# Ranking minibinder variants against a LytTR family protein

The target was a LytTR family DNA-binding domain-containing protein from Bacteroidota.

Target sequence: MIDTVIIDDEQAAQITLMRFLQMHCPNVNIVGTADGVEEGLKLLESKKADLVFLDIKMNDGTGFDLLKRLPEMNFKLVFTTAYDEYALKAFKYSAIDYLLKPIDPLELIDAVGKVEPKSTKKTNTAQSVDSMFELYKENKFDKIAIPSVDEFHFVRISEIIRCEASSNYTIIYLSTGKKIVAPKTLKEFEELLVSEGFFRVHQSHLINLSHIQQFMKTKNKIRMVDASEVEVSRRKKTLFMELINMRKL

Starting minibinder: GGRRPGETEDERIAAIYLRMHELRRRIEAYGVELYGLMYDFYDRAAAAGLSGDTDPDAAAEEARILAYYDEASVDHRAYRREIAELQDQL

Backbone model:
């Protein structure tokens, strides 16, 4: 019997997952459910779980916030997420599987089938920085984890004003006035954020189109809402103007 | 596919942005619908003390919901694959 915990702030997601486990995985025993990070932490302290289904985006934080606060991970981990399938493959190193919402029963059966004795590799998944960044790179949700030296910064995508290339690093400028320096390329952030209304205006600049204050046509410069100014390269100007004018043919 | 005849590089990139955004919205809309159907059915069944094994009408309703869920799961895998392919074209 596989003692299993479900941590997800959507009751519909919990019920759906529970029903599919009851139907298809008779070796699973659901020992508890939790509606968020805080309840999840309390539940994992009070119950010994062999398997945890963990939602990435929750109202009081992320599944990564929860994992960072655990002293060790003595269970097999399956993420549940609305992110695309490619990002889930990148995270298989840190978890035994990742399931896209809405949960596919065939993928659920496969994920449970991977639970084996001694398949736990590490007790600290927060140290798998590149693996966690690749999950965020391929999955879209309200927050992303931005890696820095020894920690993640969990940031709402709407708070990101722009990203700037600096040598081998990317500087992330937030609406709070805070900056994050990430050991990832601007191209990697472009790939993560392109579907979220970001656009690469220059070899060194990726901007959030929602945070443009003004375009100074004669200078080819964009003023962002934090008063910073970003140059638009000639190569990018035509497509930028199309996106700003919202012309659709 | 690649760039269509007469399409500028900027128009191609804009079309990719728009298509990816549309696919993500479809996945989200399906998720709300599917989870709503599952929740509403099992919440009602639990309140009534019904099991699909003992009520033919409940069993038939569950089968229809699960069949629709299975069809949507195929579509979602295809949409997510297309998103990944579009990201590669940028």
């Amino acid at each position: 019997m596989i003692d299993t915990v479900i941590i997800d702030d959507e009751q519909a997601a919990q019920i759906t997952l529970m029903r599919f486990l009851q139907m298809h995985c008779p070796n699973v025993n659901i020992v508890g459910t939790a509606d968020g990070v805080e309840e999840g932490l309390k539940l994992l302290e009070s119950k010994k779980a062999d398997l945890v289904f963990l939602d990435i985006k929750m109202n009081d934080g992320t599944g990564f916030d929860l994992l960072k606060r655990l002293p060790e991970m003595n269970f097999k981990l399956v993420f549940t997420t609305a992110y695309d399938e490619y990002a889930l493959k990148a995270f298989k190193y840190s978890a035994i599987d990742y399931l896209l919402k809405p949960i596919d029963p065939l993928e659920l059966i496969d994920a449970v089938g991977k639970v084996e004795p001694k398949s736990t590799k590490k007790t600290n998944t927060a140290q798998s920085v590149d693996s966690m960044f690749e999950l965020y790179k391929e999955n879209k949700f309200d927050k992303i984890a931005i890696p820095s030296v020894d920690e993640f910064h969990f940031v709402r995508i709407s708070e990101i004003i722009r990203c700037e290339a600096s040598s081998n690093y990317t500087i992330i400028y937030l609406s709070t006035g805070k900056k994050i320096v990430a050991p990832k390329t601007l191209k990697e952030f472009e790939e993560l954020l392109v579907s979220e209304g970001f656009f690469r205006v220059h070899q060194s600049h990726l901007i959030n189109l929602s945070h443009i204050q003004q375009f100074m046509k004669t200078k080819n410069k964009i003023r962002m809402v934090d008063a910073s100014e970003v140059e638009v390269s000639r190569r990018k100007k035509t497509l930028f103007m199309e996106l700003i004018n919202m012309r659709k043919l | 596919g690649g760039r269509r005849p007469g399409e500028t590089e900027d128009e191609r990139i804009a079309a990719i942005y728009l298509r990816m955004h549309e696919l993500r919205r479809r996945i989200e809309a399906y998720g709300v619908e599917l989870y709503g159907l599952m929740y509403d059915f099992y919440d009602r069944a639990a309140a009534a003390g019904l099991s699909g094994d003992t009520d033919p009408d409940a069993a038939a309703e569950e089968a229809r919901i699960l069949a629709y869920y299975d069809e949507a799961s195929v579509d979602h895998r295809a949409y997510r694959r297309e998103i990944a392919e579009l990201q590669d074209q940028l």

All structures and binding effects described here were computed; none were measured.

## Step 1: Arg24→Trp, Gly31→Trp and Tyr39→Phe

Together, Arg24→Trp, Gly31→Trp and Tyr39→Phe in the binder's first helix were predicted to impair binding. They added two bulky rings and removed a charge and a hydroxyl. Neither the start nor the variant could be placed reliably on the target, so contacts could not explain the loss. The starting design remained the current lead.

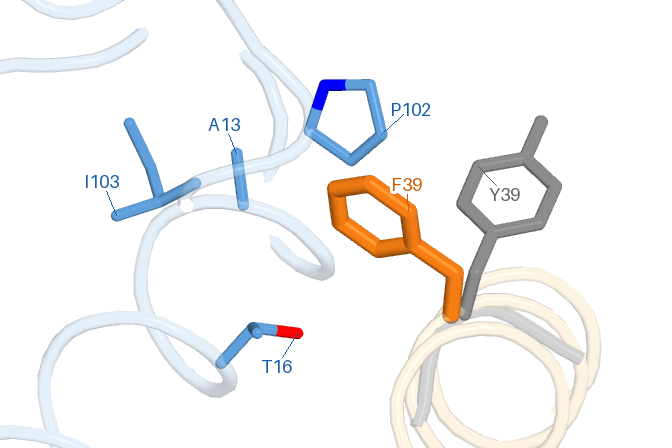
Binder Tyr39→Phe, with the old binder overlaid on the new pose, showing the old side chain in gray, the new one in orange and target Ala13, Thr16, Pro102 and Ile103 in blue. Only one of the repeated predictions is pictured each time, with dashes for its possible hydrogen bonds; the discussion ignores those that don't recur across predictions.

## Step 2: Gln87→Tyr

Gln87→Tyr, near the end of the binder's second helix, brought a large predicted gain and became the current lead. The binder now took up a well-defined position, although Tyr87 made no consistent contact with the target. The gain belonged to this substitution, but its mechanism was unclear.

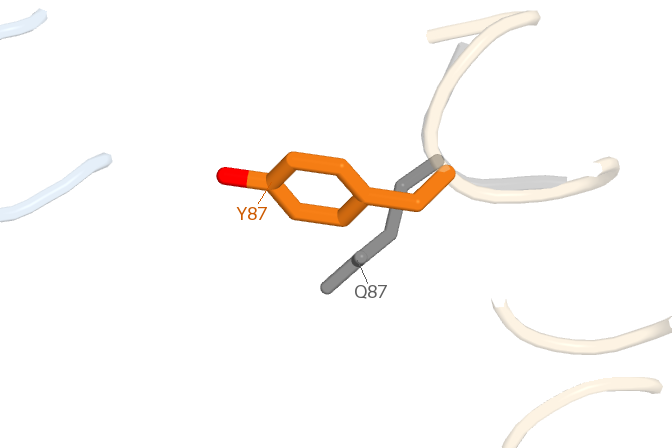
Binder Gln87→Tyr, overlaid on the new pose, with no target residue near enough to draw.

## Step 3: Tyr69→Glu, Arg80→Asn and Leu90→Trp

With Tyr69→Glu and Arg80→Asn in the second helix and Leu90→Trp at the binder's tail, the modelled interaction got weaker. In the current lead, Tyr69 lay against target Thr16, Phe20 and Pro105 and hydrogen-bonded to the backbone of Ile103. Binder Arg80 formed a salt bridge with target Glu107, while Leu90 had no lasting partner.

The variant had no dependable placement and was dropped. Losing the ring or the salt bridge could have been responsible.

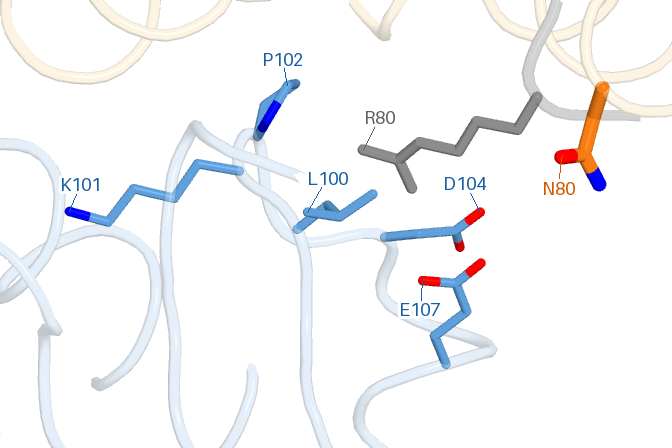
Binder Arg80→Asn, overlaid on the earlier pose, with target Leu100, Lys101, Pro102, Asp104 and Glu107.

## Step 4: Ile13→Val and Gly31→Arg

The first-helix pair Ile13→Val and Gly31→Arg caused a large predicted loss and was not kept. Binder Ile13 had rested on target Phe152, and Gly31 had grazed target Pro102. The variant no longer settled into a clear position, leaving no new contacts to show which substitution mattered.

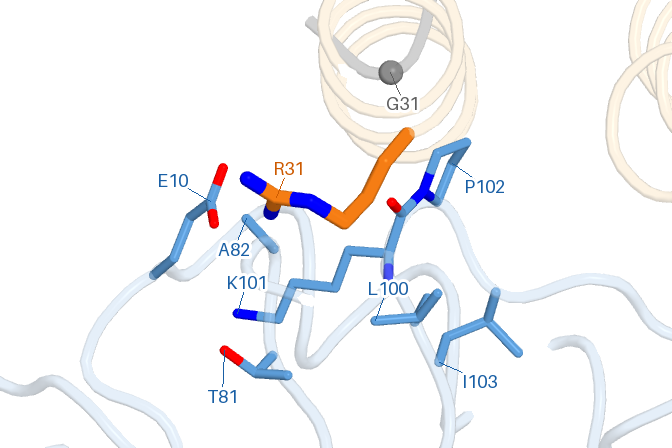
Binder Gly31→Arg, overlaid on the earlier pose, among target residues including Glu10, Lys101 and Pro102.

## Step 5: Leu18→Ala, Asp43→Thr and Gly52→Pro

Leu18→Ala and Asp43→Thr in the first helix, with Gly52→Pro in the connecting loop, were predicted to boost binding greatly. This variant became the current lead.

None of the three old residues had a steady target contact. Afterwards Ala18 still had none, while Thr43 brushed target Ile15 and Pro52 brushed target Arg19. The binder shifted, and its unchanged Asp53 gained a salt bridge to that arginine. Proline restricts a backbone that glycine leaves flexible, so it may have helped position the neighbouring aspartate, though it was never tested alone.

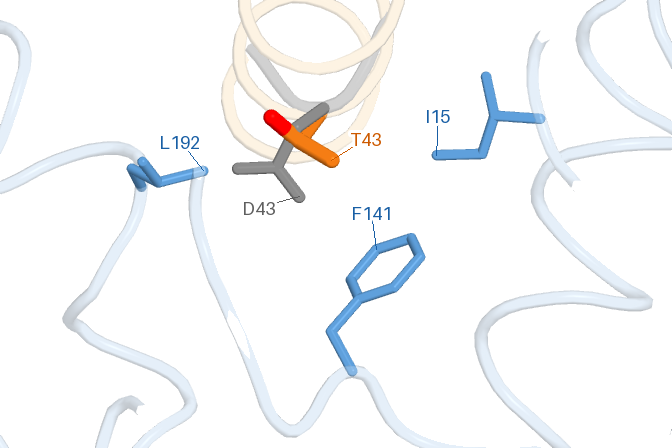
Binder Asp43→Thr, overlaid on the new pose, with target Ile15, Phe141 and Leu192.

## Step 6: His21→Asn and Ser73→Met

After His21→Asn in the first helix and Ser73→Met in the second, the modelled interface improved, and both were carried forward. Binder position 21 had no regular partner before or after. Ser73 had only skimmed target Asp104 and Pro105, whereas Met73 packed against target Pro102 and Asp104 in a shifted pose. The longer, flexible side chain plausibly filled space that serine could not, although Asn21 may also have contributed.

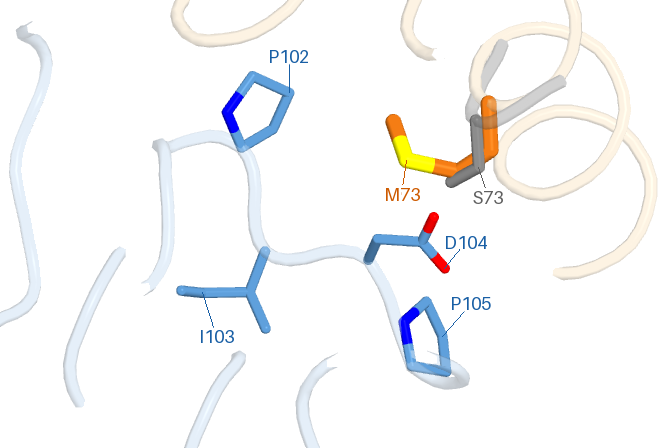
Binder Ser73→Met, overlaid on the new pose, beside target Pro102, Ile103, Asp104 and Pro105.

## Step 7: Asp10→Glu

Asp10→Glu, early in the binder's first helix, left predicted binding about the same. Aspartate had made no stable contact, and glutamate, with the same charge on a longer arm, just reached target Ser167 as the binder moved. So light a touch apparently added little, and the current lead stood.

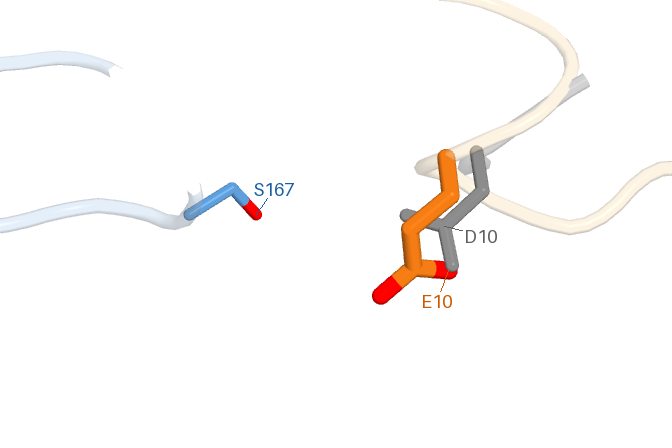
Binder Asp10→Glu, overlaid on the new pose, near target Ser167.

## Step 8: Ile13→Val and Gly31→Arg

Applied to the current lead, Ile13→Val and Gly31→Arg made essentially no predicted difference and were not adopted. Neither residue at binder position 13 engaged the target consistently. Where Gly31 had grazed target Pro102, Arg31 lay along target Lys101 and Pro102 and formed a salt bridge with target Glu10 in an adjusted pose.

Added contacts thus did not guarantee a gain. The same pair had caused a large predicted loss in step 4, so its effect depended on the rest of the binder.

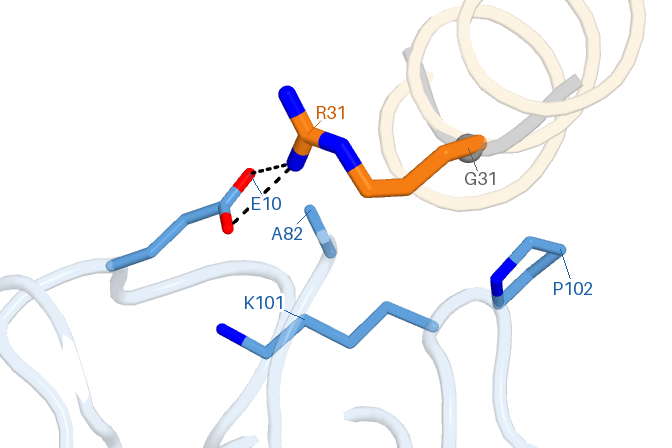
Binder Gly31→Arg, overlaid on the new pose, with target Glu10, Ala82, Lys101 and Pro102.

## Step 9: Leu34→Gln and Ile83→Thr

Leu34→Gln in the first helix and Ile83→Thr in the second were predicted to diminish binding and were discarded. Binder Leu34 had packed against target Pro102, a contact glutamine did not keep. Position 83 traded target Tyr86 for Val149.

As the binder shifted, its Tyr17 picked up target Tyr169 and Val181, but its Tyr69 left target Thr16. Making two hydrophobic contact residues polar probably cost more than the new contacts returned.

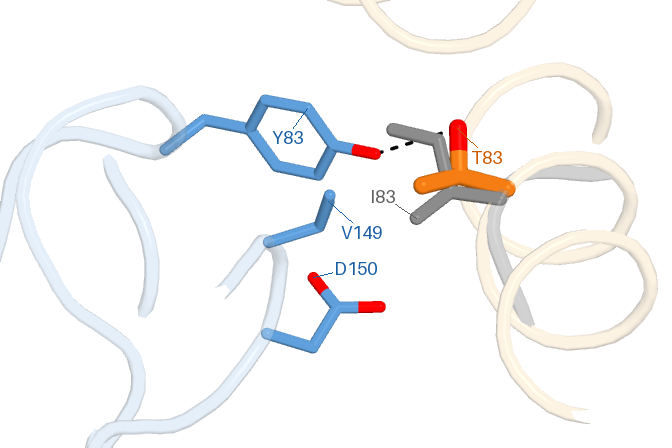
Binder Ile83→Thr, overlaid on the new pose, with target Tyr83, Val149 and Asp150.

## Step 10: Gly31→Phe, Leu34→Asp and Asp53→Leu

With Gly31→Phe, Leu34→Asp and Asp53→Leu, the modelled interface deteriorated sharply, so the current lead stayed. Binder Phe31 settled against target Lys101 and Pro102, but Asp34 hardly reached the proline that leucine had covered. In the loop, Leu53 met target Val129, and the salt bridge to target Arg19 was gone. The pose shifted, with binder Arg80 swapping target Glu107 for the backbone of Lys101 and Pro102.

A charge beside the nonpolar proline ring and the lost pairing with Arg19 were both plausible costs.

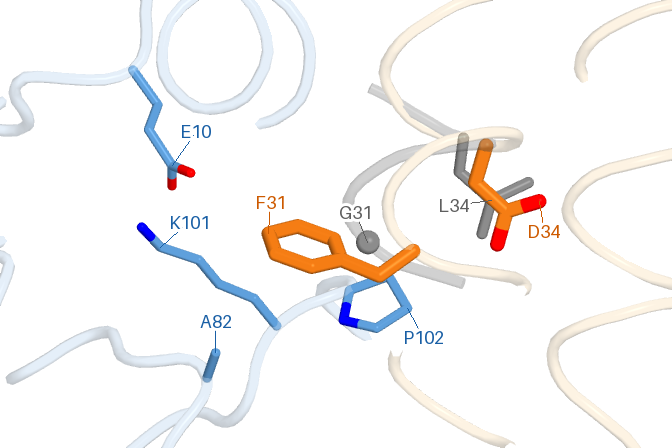
Binder Gly31→Phe and Leu34→Asp, overlaid on the new pose, with target Glu10, Ala82, Lys101 and Pro102.

## Step 11: Arg77→Glu

Arg77→Glu in the second helix produced a predicted loss and was set aside. The arginine had formed a salt bridge with target Asp104, while the glutamate found no steady partner and the binder moved. As the only substitution in this step, it suggested that this acidic spot prefers a positive charge opposite it.

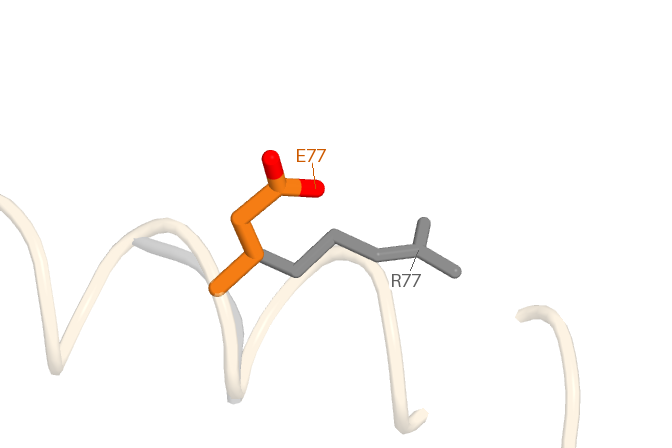
Binder Arg77→Glu, overlaid on the new pose, with no target residue within drawing range.

## Step 12: Tyr35→Phe and Arg80→Ala

When Tyr35→Phe in the first helix was combined with Arg80→Ala in the second, the modelled interaction got much weaker. Phe35 retained the ring's packing against target Ala12, Ala13, Thr16, Lys101 and Pro102. It also touched target Ile103 but, lacking a hydroxyl, lost the hydrogen bond to that residue's backbone. Ala80 gave up both the packing against target Leu100 and the salt bridge to Glu107.

The pose shifted, and ring packing alone apparently could not offset these losses, whose separate costs were unknown. Neither substitution was kept.

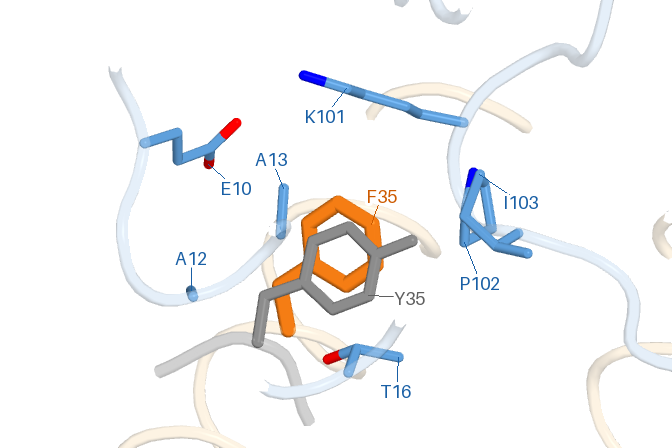
Binder Tyr35→Phe among target residues including Ala12, Ala13, Thr16, Pro102 and Ile103.

## Step 13: Ile13→Pro and His76→Val

Ile13→Pro in the first helix and His76→Val in the second were predicted to improve binding, and this variant took over as the current lead. Position 13 had no persistent contact either way, and Val76 sat against target Pro102 as histidine had. In the shifted pose, binder Arg80 exchanged its salt bridge with target Glu107 for hydrogen bonds to the backbone of Lys101 and Pro102, and binder Leu66 left target Phe20.

A compact, nonpolar valine may have suited the target's proline, or Pro13 may have altered the binder's helix. The Arg80 exchange was no sure explanation, since it also accompanied the loss in step 10.

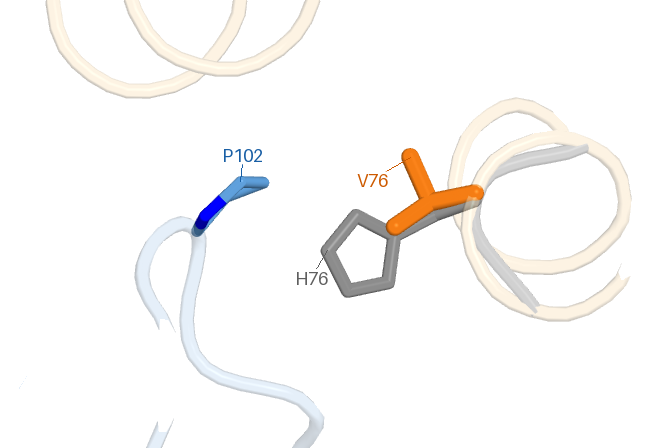
Binder His76→Val, overlaid on the new pose, next to target Pro102.

## Step 14: Arg24→Asn

Predicted binding was about level after Arg24→Asn in the first helix, and the current lead was retained. Arginine's salt bridge with target Asp84 gave way to simple packing by asparagine, and binder Ile83 and Ala84 slipped off target Tyr86. Unlike the charge reversal at position 77, this neutral replacement was tolerated, suggesting that the bridge was dispensable.

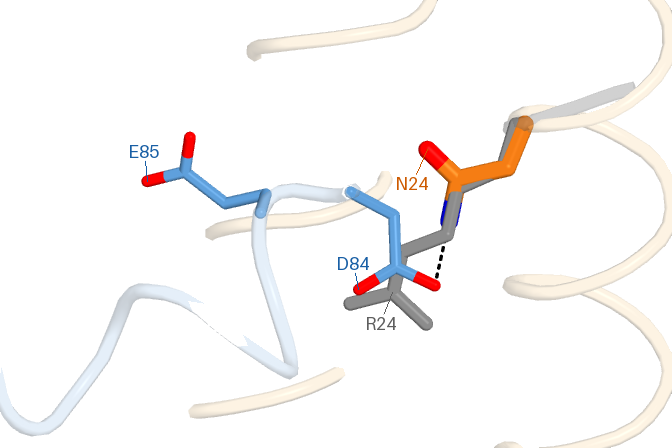
Binder Arg24→Asn, overlaid on the new pose, with target Asp84 and Glu85.

## Step 15: Tyr69→Leu and Arg80→Asp

Tyr69→Leu and Arg80→Asp, both in the second helix, led to a large predicted loss and were rejected. Tyr69 had contacted target Thr16, Phe20 and the backbone of Ile103, while Arg80 had engaged target Leu100 and the backbone of Lys101 and Pro102.

The variant docked differently, with Leu69 against target Phe20, Met23 and His24, and Asp80 against target Leu106. Neither new side chain normally donates hydrogen bonds, which may explain why the earlier arrangement was lost.

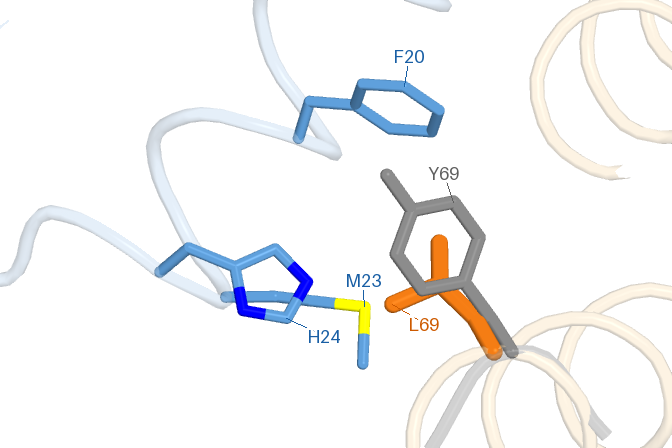
Binder Tyr69→Leu, overlaid on the new pose, with target Phe20, Met23 and His24.

## Step 16: Arg24→Gln and Leu34→Phe

Arg24→Gln and Leu34→Phe made the modelled interaction weaker and were not carried forward. Gln24 touched target Asp84 without the former salt bridge, and position 34 moved from target Pro102 to Phe20. Binder Ile27 came onto that proline, while binder Met38 lost target Phe20 and binder Ala84 lost target Tyr86.

Because a similar amide had been tolerated at position 24, the bulkier Phe34 was the likelier cause, though this remained an inference.

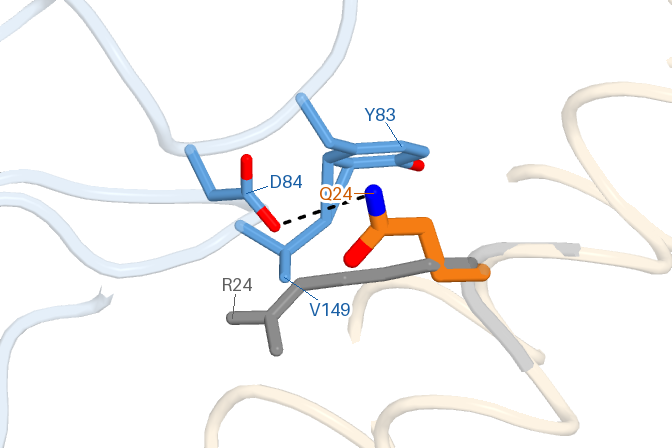
Binder Arg24→Gln, overlaid on the new pose, with target Tyr83, Asp84 and Val149.

## The resulting design

The variant from step 13 ranked highest, with a large predicted gain over the start. It carried Ile13→Pro, Leu18→Ala, His21→Asn, Asp43→Thr, Gly52→Pro, Ser73→Met, His76→Val and Gln87→Tyr, and its interface was modelled with confidence.

Final sequence: GGRRPGETEDERPAAIYARMNELRRRIEAYGVELYGLMYDFYTRAAAAGLSPDTDPDAAAEEARILAYYDEAMVDVRAYRREIAELYDQL

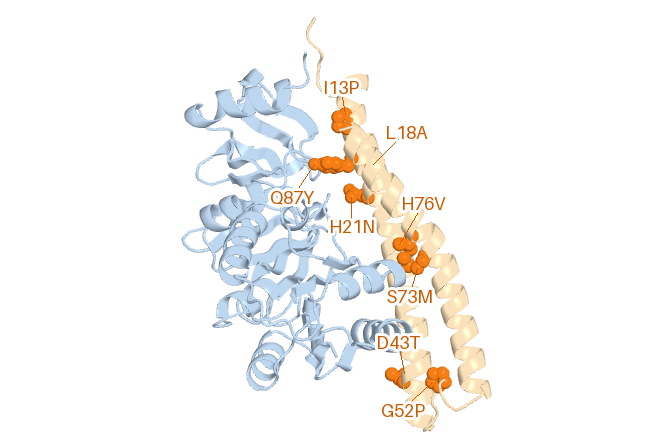
The whole final complex, with the target in pale blue, the binder in pale orange and side chains that differ from the start as orange spheres.

## What this target wants from a binder

The predictions favored a binder that surrounded the target stretch from Leu100 to Asp104. Binder Tyr35 and Tyr69 hydrogen-bonded to the backbone of target Ile103 while resting their rings on the helix around target Thr16. Binder Arg80 reached the backbone of target Lys101 and Pro102. Every variant replacing one of these three ranked lower, though always alongside other substitutions.

Nonpolar side chains of moderate size filled in around them: binder Leu34 and Val76 on target Pro102, Met38 on target Thr16 and Phe20, Leu66 on target Met23, and Met73 alongside target Asp104. Complementary charges were favored too, with binder Arg77 facing target Asp104, and binder Asp53 and Glu62 facing target Arg19. Further out, binder Tyr39 and Tyr42 covered target Ile15. Binder Ile83, Ala84 and Tyr87 gathered on target Tyr86, with Tyr87 by then also hydrogen-bonding to target Lys92.

The clearest thing to avoid was a negative charge at binder position 77. The combined substitutions also argued against polar or aromatic replacements for Leu34, losing the acid at position 53, and removing the hydrogen-bond donors at 35, 69 and 80. Positions 10 and 24 each tolerated a change. Overall, the predictions favored keeping the backbone hydrogen bonds and the snug packing around target Pro102 over simply adding contacts.